Student: The site on this target, a Cyanovirin-N domain-containing protein from Exidia glandulosa HHB12029, has a tryptophan in a loop, with a second just three residues along. The binder is a helical minibinder of 73 residues.

Target sequence: MRIIIFMLLATGATAGSFLDNCEQTSLSLQGSTLSALCTSDNKTATIDLNDCVYNSDSYLTCGRQTAYTDTCWGCWLPDDGTLRCQCLDTAHNQVWSQSVSLDSCLIYVNGGLAC

Starting binder: SSSSSEEELVEEAIKEFMEIAKNGSIKELKSAWSMFMQKLQKAGVPDEEMEKVQDEMNKIFKEAMKKKKSQKQ

Structure prediction before any mutation:
């Protein structure tokens, strides 16, 4: 019985889904700062989501542009890891944002969170 | 079942939010909204209840926006 093939699947040196490396139930949002307990290093990692998410016409979108907190408020992070807010659209109406999965915006690399 | 302290926190947050809506600016109300959501989530309020809080805070917020517009007339 050979284990070598299984080890190739287990190498986690790639920039991968952050929820494969961090406990989804440990996600905590305070202001725009996300905290997560990440199992590969068994350490708490943090990142400022204003560097990772912006508001595009009420769509919370992955990327660094303007800080989403400039035009979004009432933000929270349900257990499924989707960021939800009230946001302004391009007509300046307050609407429920289209939520964004932080798993699609964040990576876990070199023992920390990045985007 | 024994989570009455969470219900008290939710009720208090909504009550305080309403006070700010009556007495404060819209900017203050936006800041308070974010602060209360984060406080309640940190206290362990379940997602289903958080969605209800969001709905209630949105109703209060929209009413406050309406009143501020009317007062400028």
């Amino acid at each position: 019985m050979r284990i070598i093939i299984f080890m190739l699947l287990a190498t986690g040196a790639t920039a991968g889904s952050f929820l494969d490396n961090c406990e989804q139930t440990s996600l905590s949002l305070q202001g725009s700062t996300l905290s997560a307990l990440c199992t590969s290093d068994n350490k708490t990692a943090t990142i400022d989501l204003n560097d990772c998410v912006y508001n595009s016409d009420s769509y919370l979108t992955c990327g660094r542009q303007t800080a989403y907190t400039d035009t979004c408020w009432g933000c929270w992070l349900p257990d499924d890891g989707t960021l939800r807010c009230q946001c302004l659209d391009t007509a300046h109406n307050q609407v429920w944002s289209q939520s964004v999965s932080l798993d699609s915006c964040l990576i876990y690399v070199n023992g920390g969170l990045a985007c | 079942s024994s989570s009455s302290s969470e219900e008290e926190l939710v009720e208090e947050a909504i009550k305080e939010f309403m006070e700010i809506a009556k007495n404060g600016s819209i900017k203050e109300l936006k800041s308070a909204w974010s602060m209360f959501m984060q406080k309640l989530q940190k206290a362990g309020v379940p997602d289903e209840e958080m969605e209800k809080v969001q709905d209630e805070m949105n109703k209060i917020f929209k009413e406050a926006m309406k009143k501020k517009k009317s007062q400028k007339q």

How do the two meet?

Tutor: Those tryptophans are the target's W73 and W76, and strands carrying R84, Q86 and V95 complete the site. The binder lays its second and third helices against it. Each effect I describe rests on scoring a predicted interface, so structures and outcomes alike are computed, not measured. Every variant is compared with the working design, the best so far.

Student: What does W33G do, in the binder's second helix?

Tutor: It is predicted to bind worse. W33 rests against the target's W73, G74 and Q86, and with glycine there the model cannot place the binder reliably. Losing the large ring probably leaves a gap, and glycine also tends to loosen a helix.

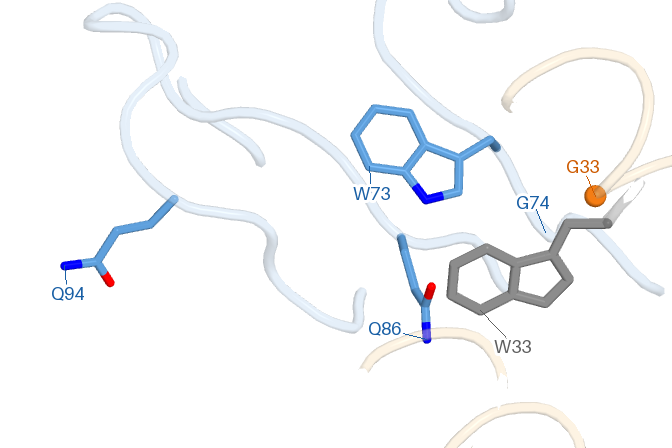
W33G beside the target's W73, G74, Q86 and Q94, with the old side chain gray, the new one orange and target residues blue. Here and below, any dashes link polar atoms that lie close in one sampled model; the discussion ignores those that don't recur across predictions.

Student: And W33G together with Q38E, E51D and N58L?

Tutor: That variant is inferior by the score. The binder shifts, and G33 only grazes the target's G74. E38 lacks glutamine's hydrogen bond to the target's G31 backbone, while D51 keeps the salt bridge to R84. L58 trades a hydrogen bond with Q94 and contact with W96 for packing against Q86 and V95. The separate effects can't be untangled.

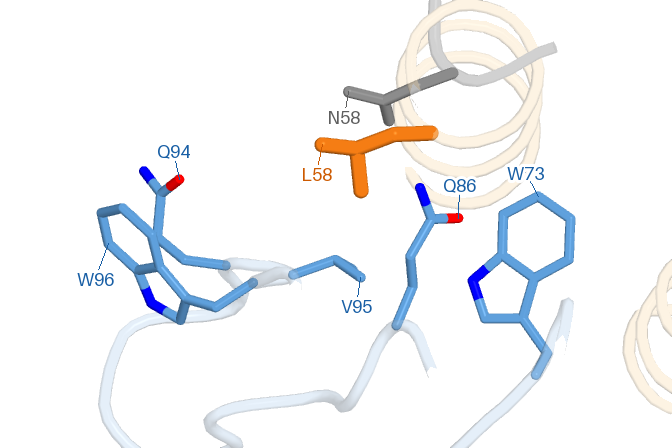
N58L with the target's W73, Q86, Q94, V95 and W96.

Student: How about S34K, Q41N, K42R and F61W?

Tutor: They come out far behind in the prediction, with no dependable binding arrangement. In the working design, S34 and Q41 hydrogen-bond to the target's backbone at G74 and L77, K42 brushes its Q30, and F61 lies against W73 and Q94. Changing side-chain length could break those bonds, and tryptophan might be too bulky, but no single edit can be blamed.

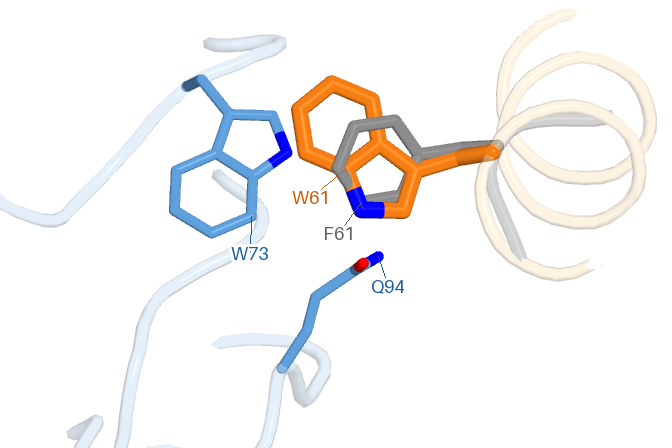
F61W, overlaid on the earlier design's pose, with the target's W73 and Q94.

Student: What about K62H, in the third helix?

Tutor: The score is essentially unchanged. Neither lysine nor histidine makes lasting contact with the target, which likely explains it. The starting binder remains the working design.

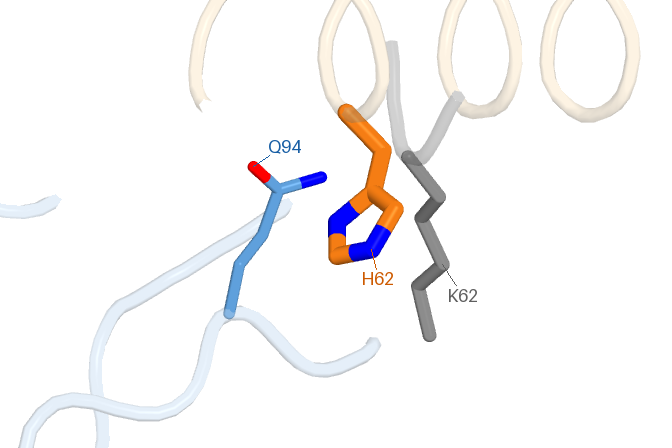
K62H near the target's Q94.

Student: What happens with K30R, W33G, Q54F and K62L?

Tutor: This variant comes out ahead in the prediction, and all four edits enter the working design. R30 keeps lysine's contact with the target's W73 and adds a hydrogen bond to its D70 backbone. Q54 had a hydrogen bond to the G74 backbone and touched W76 and W96, whereas F54 spreads its ring over G74, W76, R84, C85, Q86 and S97. G33 hardly reaches the target, and L62 has no consistent contact.

Since W33G alone is unfavorable, its companions apparently compensate. F54 may take over as an aromatic anchor near G74 and Q86, though this variant doesn't isolate it.

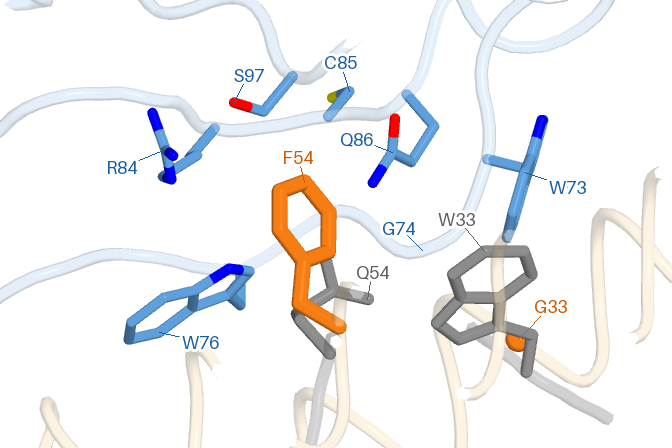
Q54F and W33G with the target's W73, G74, W76, R84, C85, Q86 and S97.

Student: And V10A, in the first helix?

Tutor: The prediction is for much worse binding. Neither residue holds a contact with the target, so the interface offers no explanation. Valine may help pack the binder's own helices together, a job alanine could be too small for.

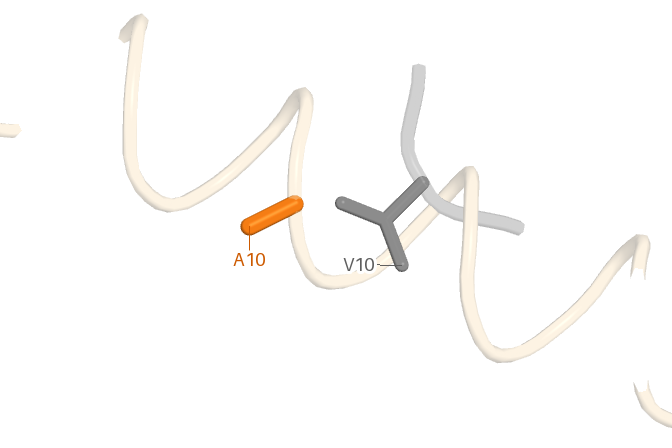
V10A, with no target residue near enough to be drawn.

Student: What does M65F do?

Tutor: It comes out about level. Methionine skims the target's L88, and phenylalanine skims L88 and H92. The ring seems too peripheral to bury much surface, and M65 stays.

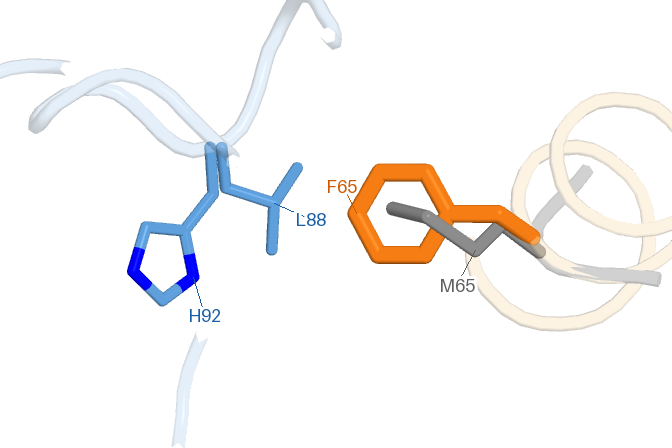
M65F with the target's L88 and H92.

Student: And F61Y?

Tutor: Tyrosine is superior by the score and is carried forward. It keeps the ring against the target's W73 and also reaches V95. The binder's F17 and M57 now meet W73 too, and D47 meets P78, although S34 loses a hydrogen bond to the C75 backbone. The added hydroxyl has no evident bonding partner on the target, so snugger packing around W73 is the likelier cause.

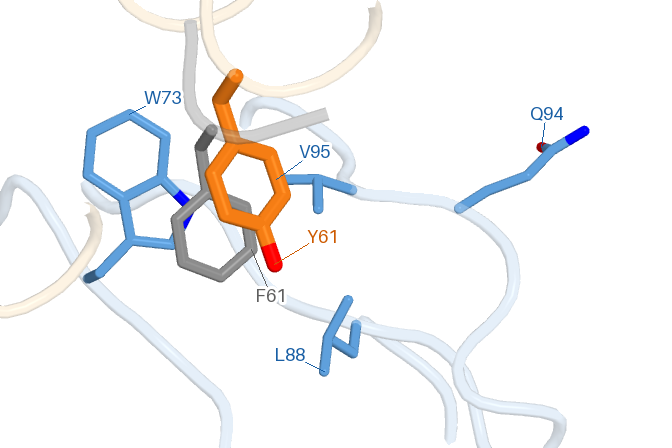
F61Y with the target's W73, L88, Q94 and V95.

Student: What about S34E on its own?

Tutor: That is predicted to bind worse. Serine hydrogen-bonds to the target's G74 backbone, while glutamate merely brushes G31, S32, G74 and C75. The binder's E51 also slips off W76. A short hydroxyl side chain seems to suit this close approach better than a long, charged one, which cannot donate a hydrogen bond.

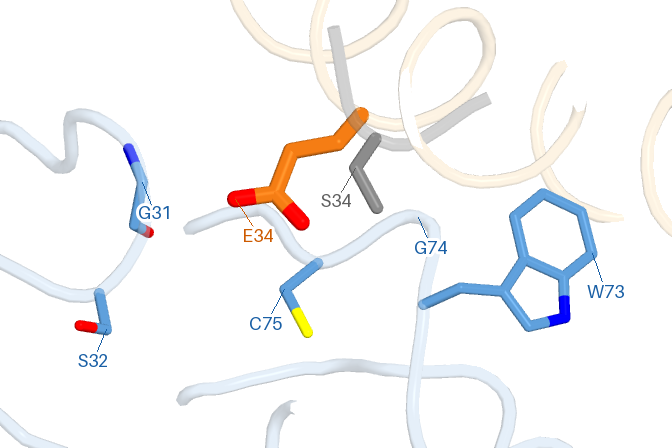
S34E with the target's G31, S32, W73, G74 and C75.

Student: Suppose we combine R30N, M50L, F54Y and L62F?

Tutor: The result is far inferior by the score, and the binder finds no convincing position. The edits alter R30 on the target's W73, M50 on W76, F54 across W76 and R84 to Q86, and L62 at the edge of V95. Disturbing the partners of both tryptophans at once may be too much, but this doesn't show how tyrosine alone would fare at 54.

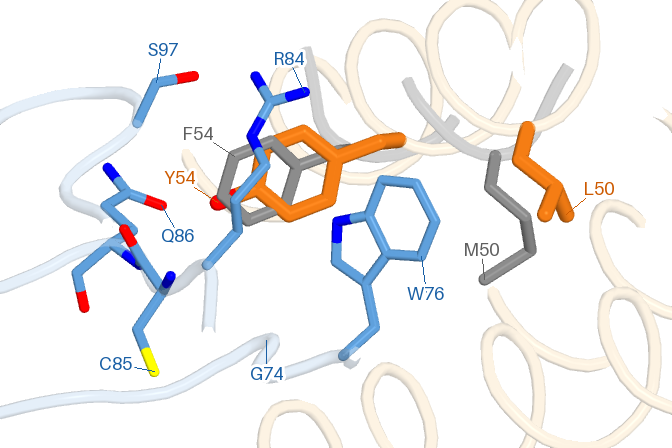
F54Y and M50L with the target's G74, W76, R84, C85, Q86 and S97.

Student: What does M57N do?

Tutor: It falls far behind in the prediction. Asparagine still touches the target's W73, as methionine does. The binder's R30 and S34 gain backbone hydrogen bonds, while its Q41 and D47 lose packing against L77 and P78. Those exchanges hardly explain so large a drop. Perhaps a short polar amide is a poor substitute for a long hydrophobic chain beside that ring.

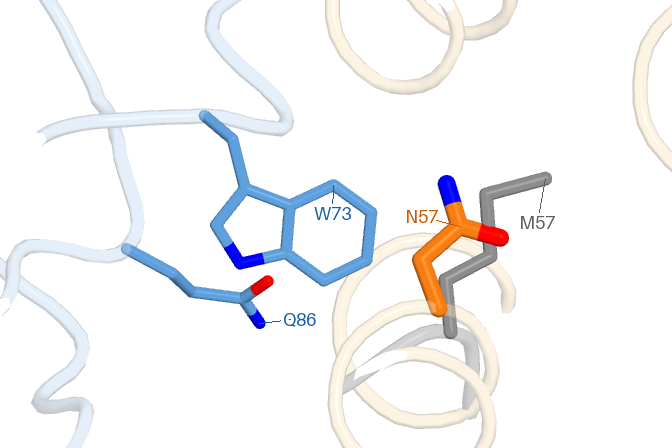
M57N with the target's W73 and Q86.

Student: And M57A?

Tutor: Alanine is predicted to bind much worse than methionine. It no longer reaches the target's W73. The binder's F54 picks up contact with that ring, but Q41 and D47 lose packing along the target's L77 to D79. Together, the two variants suggest that position 57 needs length as well as hydrophobicity, possibly for the binder's own core too.

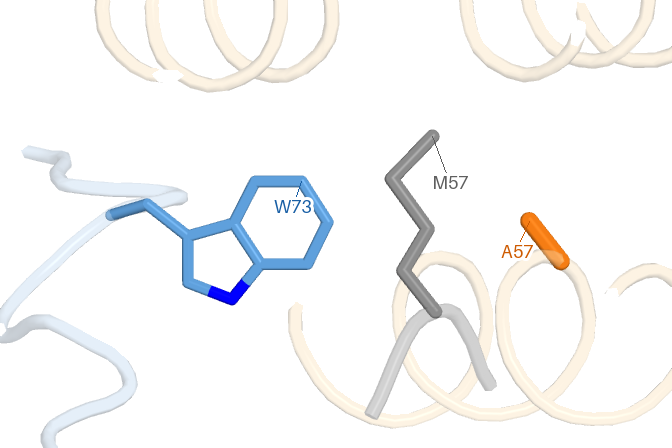
M57A with the target's W73.

Student: How does E51L fare?

Tutor: There is no real change in the score. Leucine keeps glutamate's packing against the target's W76 and R84 but gives up the salt bridge, and the binder's Q41 loses packing on L77. The charge pair appears dispensable when that packing remains, perhaps because water weakens it. The working design keeps E51.

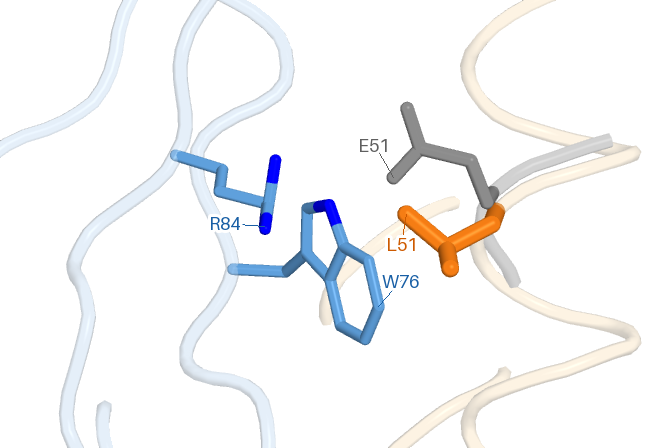
E51L with the target's W76 and R84.

Student: What about D55P?

Tutor: Proline comes out far behind. Neither residue keeps a contact with the target, and the only changes are small gains by the binder's S34 and N58, which don't account for it. Proline lacks the backbone NH a helix relies on, so it probably distorts the third helix right beside F54.

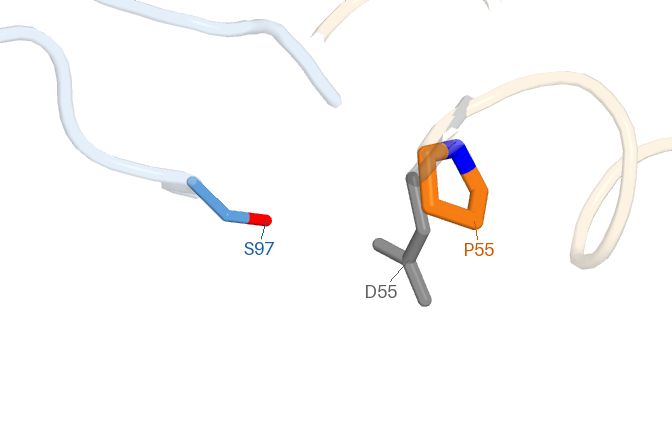
D55P near the target's S97.

Student: And F54E?

Tutor: It is inferior by the score. Glutamate hydrogen-bonds to the target's W76 and Q86 and forms a salt bridge with R84, but the ring's packing on W76 and C85 goes. The binder's E51 also loses its own R84 bridge and its W76 contact. The new polar bonds evidently don't repay those losses, which suggests this patch prefers a broad hydrophobic face.

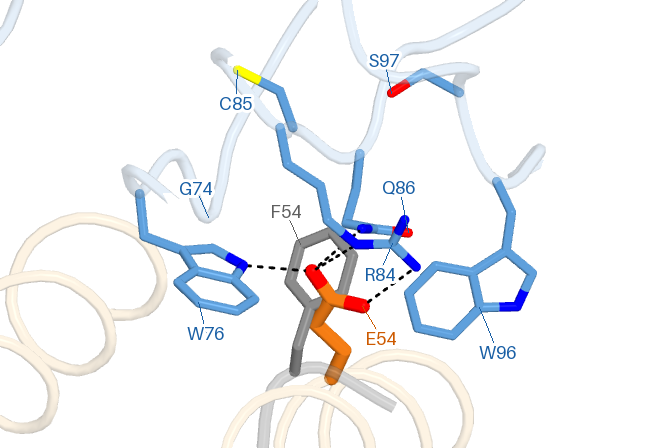
F54E with the target's G74, W76, R84, C85, Q86, W96 and S97.

Student: What does D55Q do?

Tutor: It is predicted to bind better, so Q55 joins the working design. Aspartate has no regular partner, whereas the longer, neutral glutamine hydrogen-bonds to the target's S97. The binder's N58 gains hydrogen bonds to Q86 and the V95 backbone, and R30 reaches L88, though Q38 loses a bond to the C75 backbone and E51 leaves W76. Glutamine also suits helices better, so both reach and helix stability may contribute.

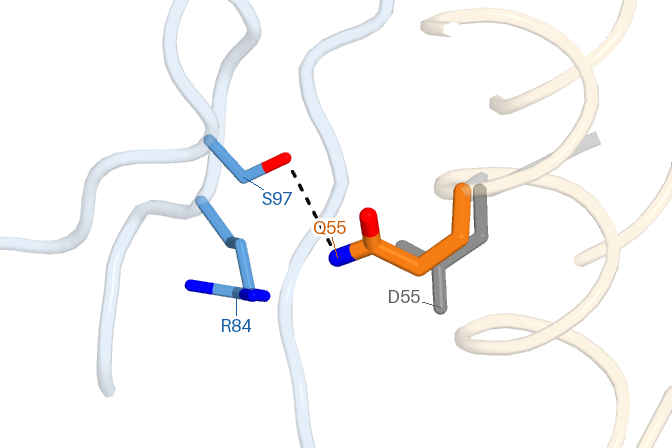
D55Q with the target's R84 and S97.

Student: And R30M, G33D, E51A and K69L together?

Tutor: Predicted binding is far worse, with no trustworthy placement of the binder. The edits replace R30 against the target's W73 and L88, remove E51's salt bridge to R84, and take away the amine with which K69 bonds to N93 and the H92 backbone. D33 would also put a charge near W73 and G74. Any of these could contribute, although E51L suggests that losing the bridge is not enough by itself.

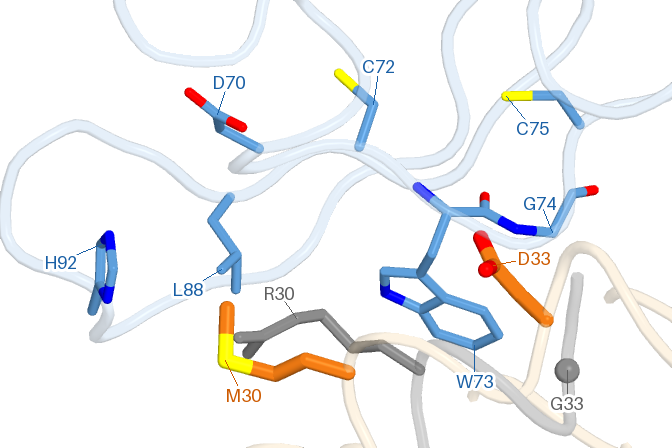
G33D and R30M, overlaid on the earlier design's pose, with the target's D70, C72, W73, G74, C75, L88 and H92.

Student: Which design is best overall?

Tutor: The one carrying K30R, W33G, Q54F, D55Q, F61Y and K62L. It is far superior to the start by the score, and its interface is modelled with confidence.

Final binder: SSSSSEEELVEEAIKEFMEIAKNGSIKELRSAGSMFMQKLQKAGVPDEEMEKVFQEMNKIYLEAMKKKKSQKQ

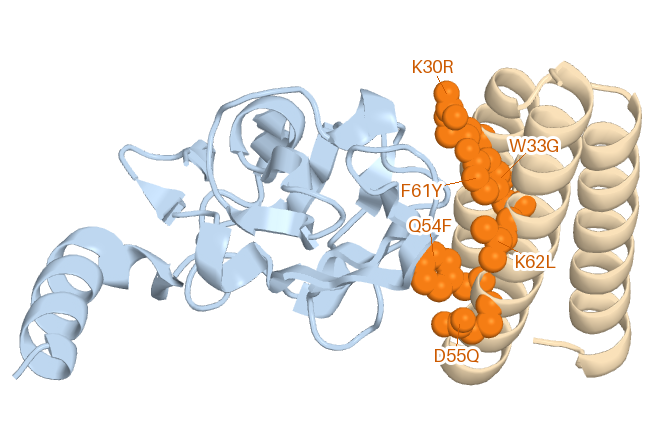
The whole final complex, with the target pale blue, the binder pale orange and side chains that differ from the start as orange spheres.

Student: So what does this target want from a binder?

Tutor: The predictions favor covering both of its tryptophans. Around W73, that means a long hydrophobic residue like methionine at binder position 57 and tyrosine at 61, accompanied by F17 and R30. For W76 and the strand from R84 to Q86, they favor phenylalanine at 54, with the binder's M37 and M50 also lying on W76.

Around that packing, they favor neutral hydrogen bonders: serine at 34 for the target's G74 backbone and glutamine at 55 for S97. The binder's Q38, Q41, N58 and K69 add bonds, though none is tested alone. Positions 51, 62 and 65 tolerate the single edits tried.

The predictions argue against glutamate at 34 or 54, a short side chain at 57, proline at 55, shrinking V10 to alanine, and removing W33 without compensation elsewhere.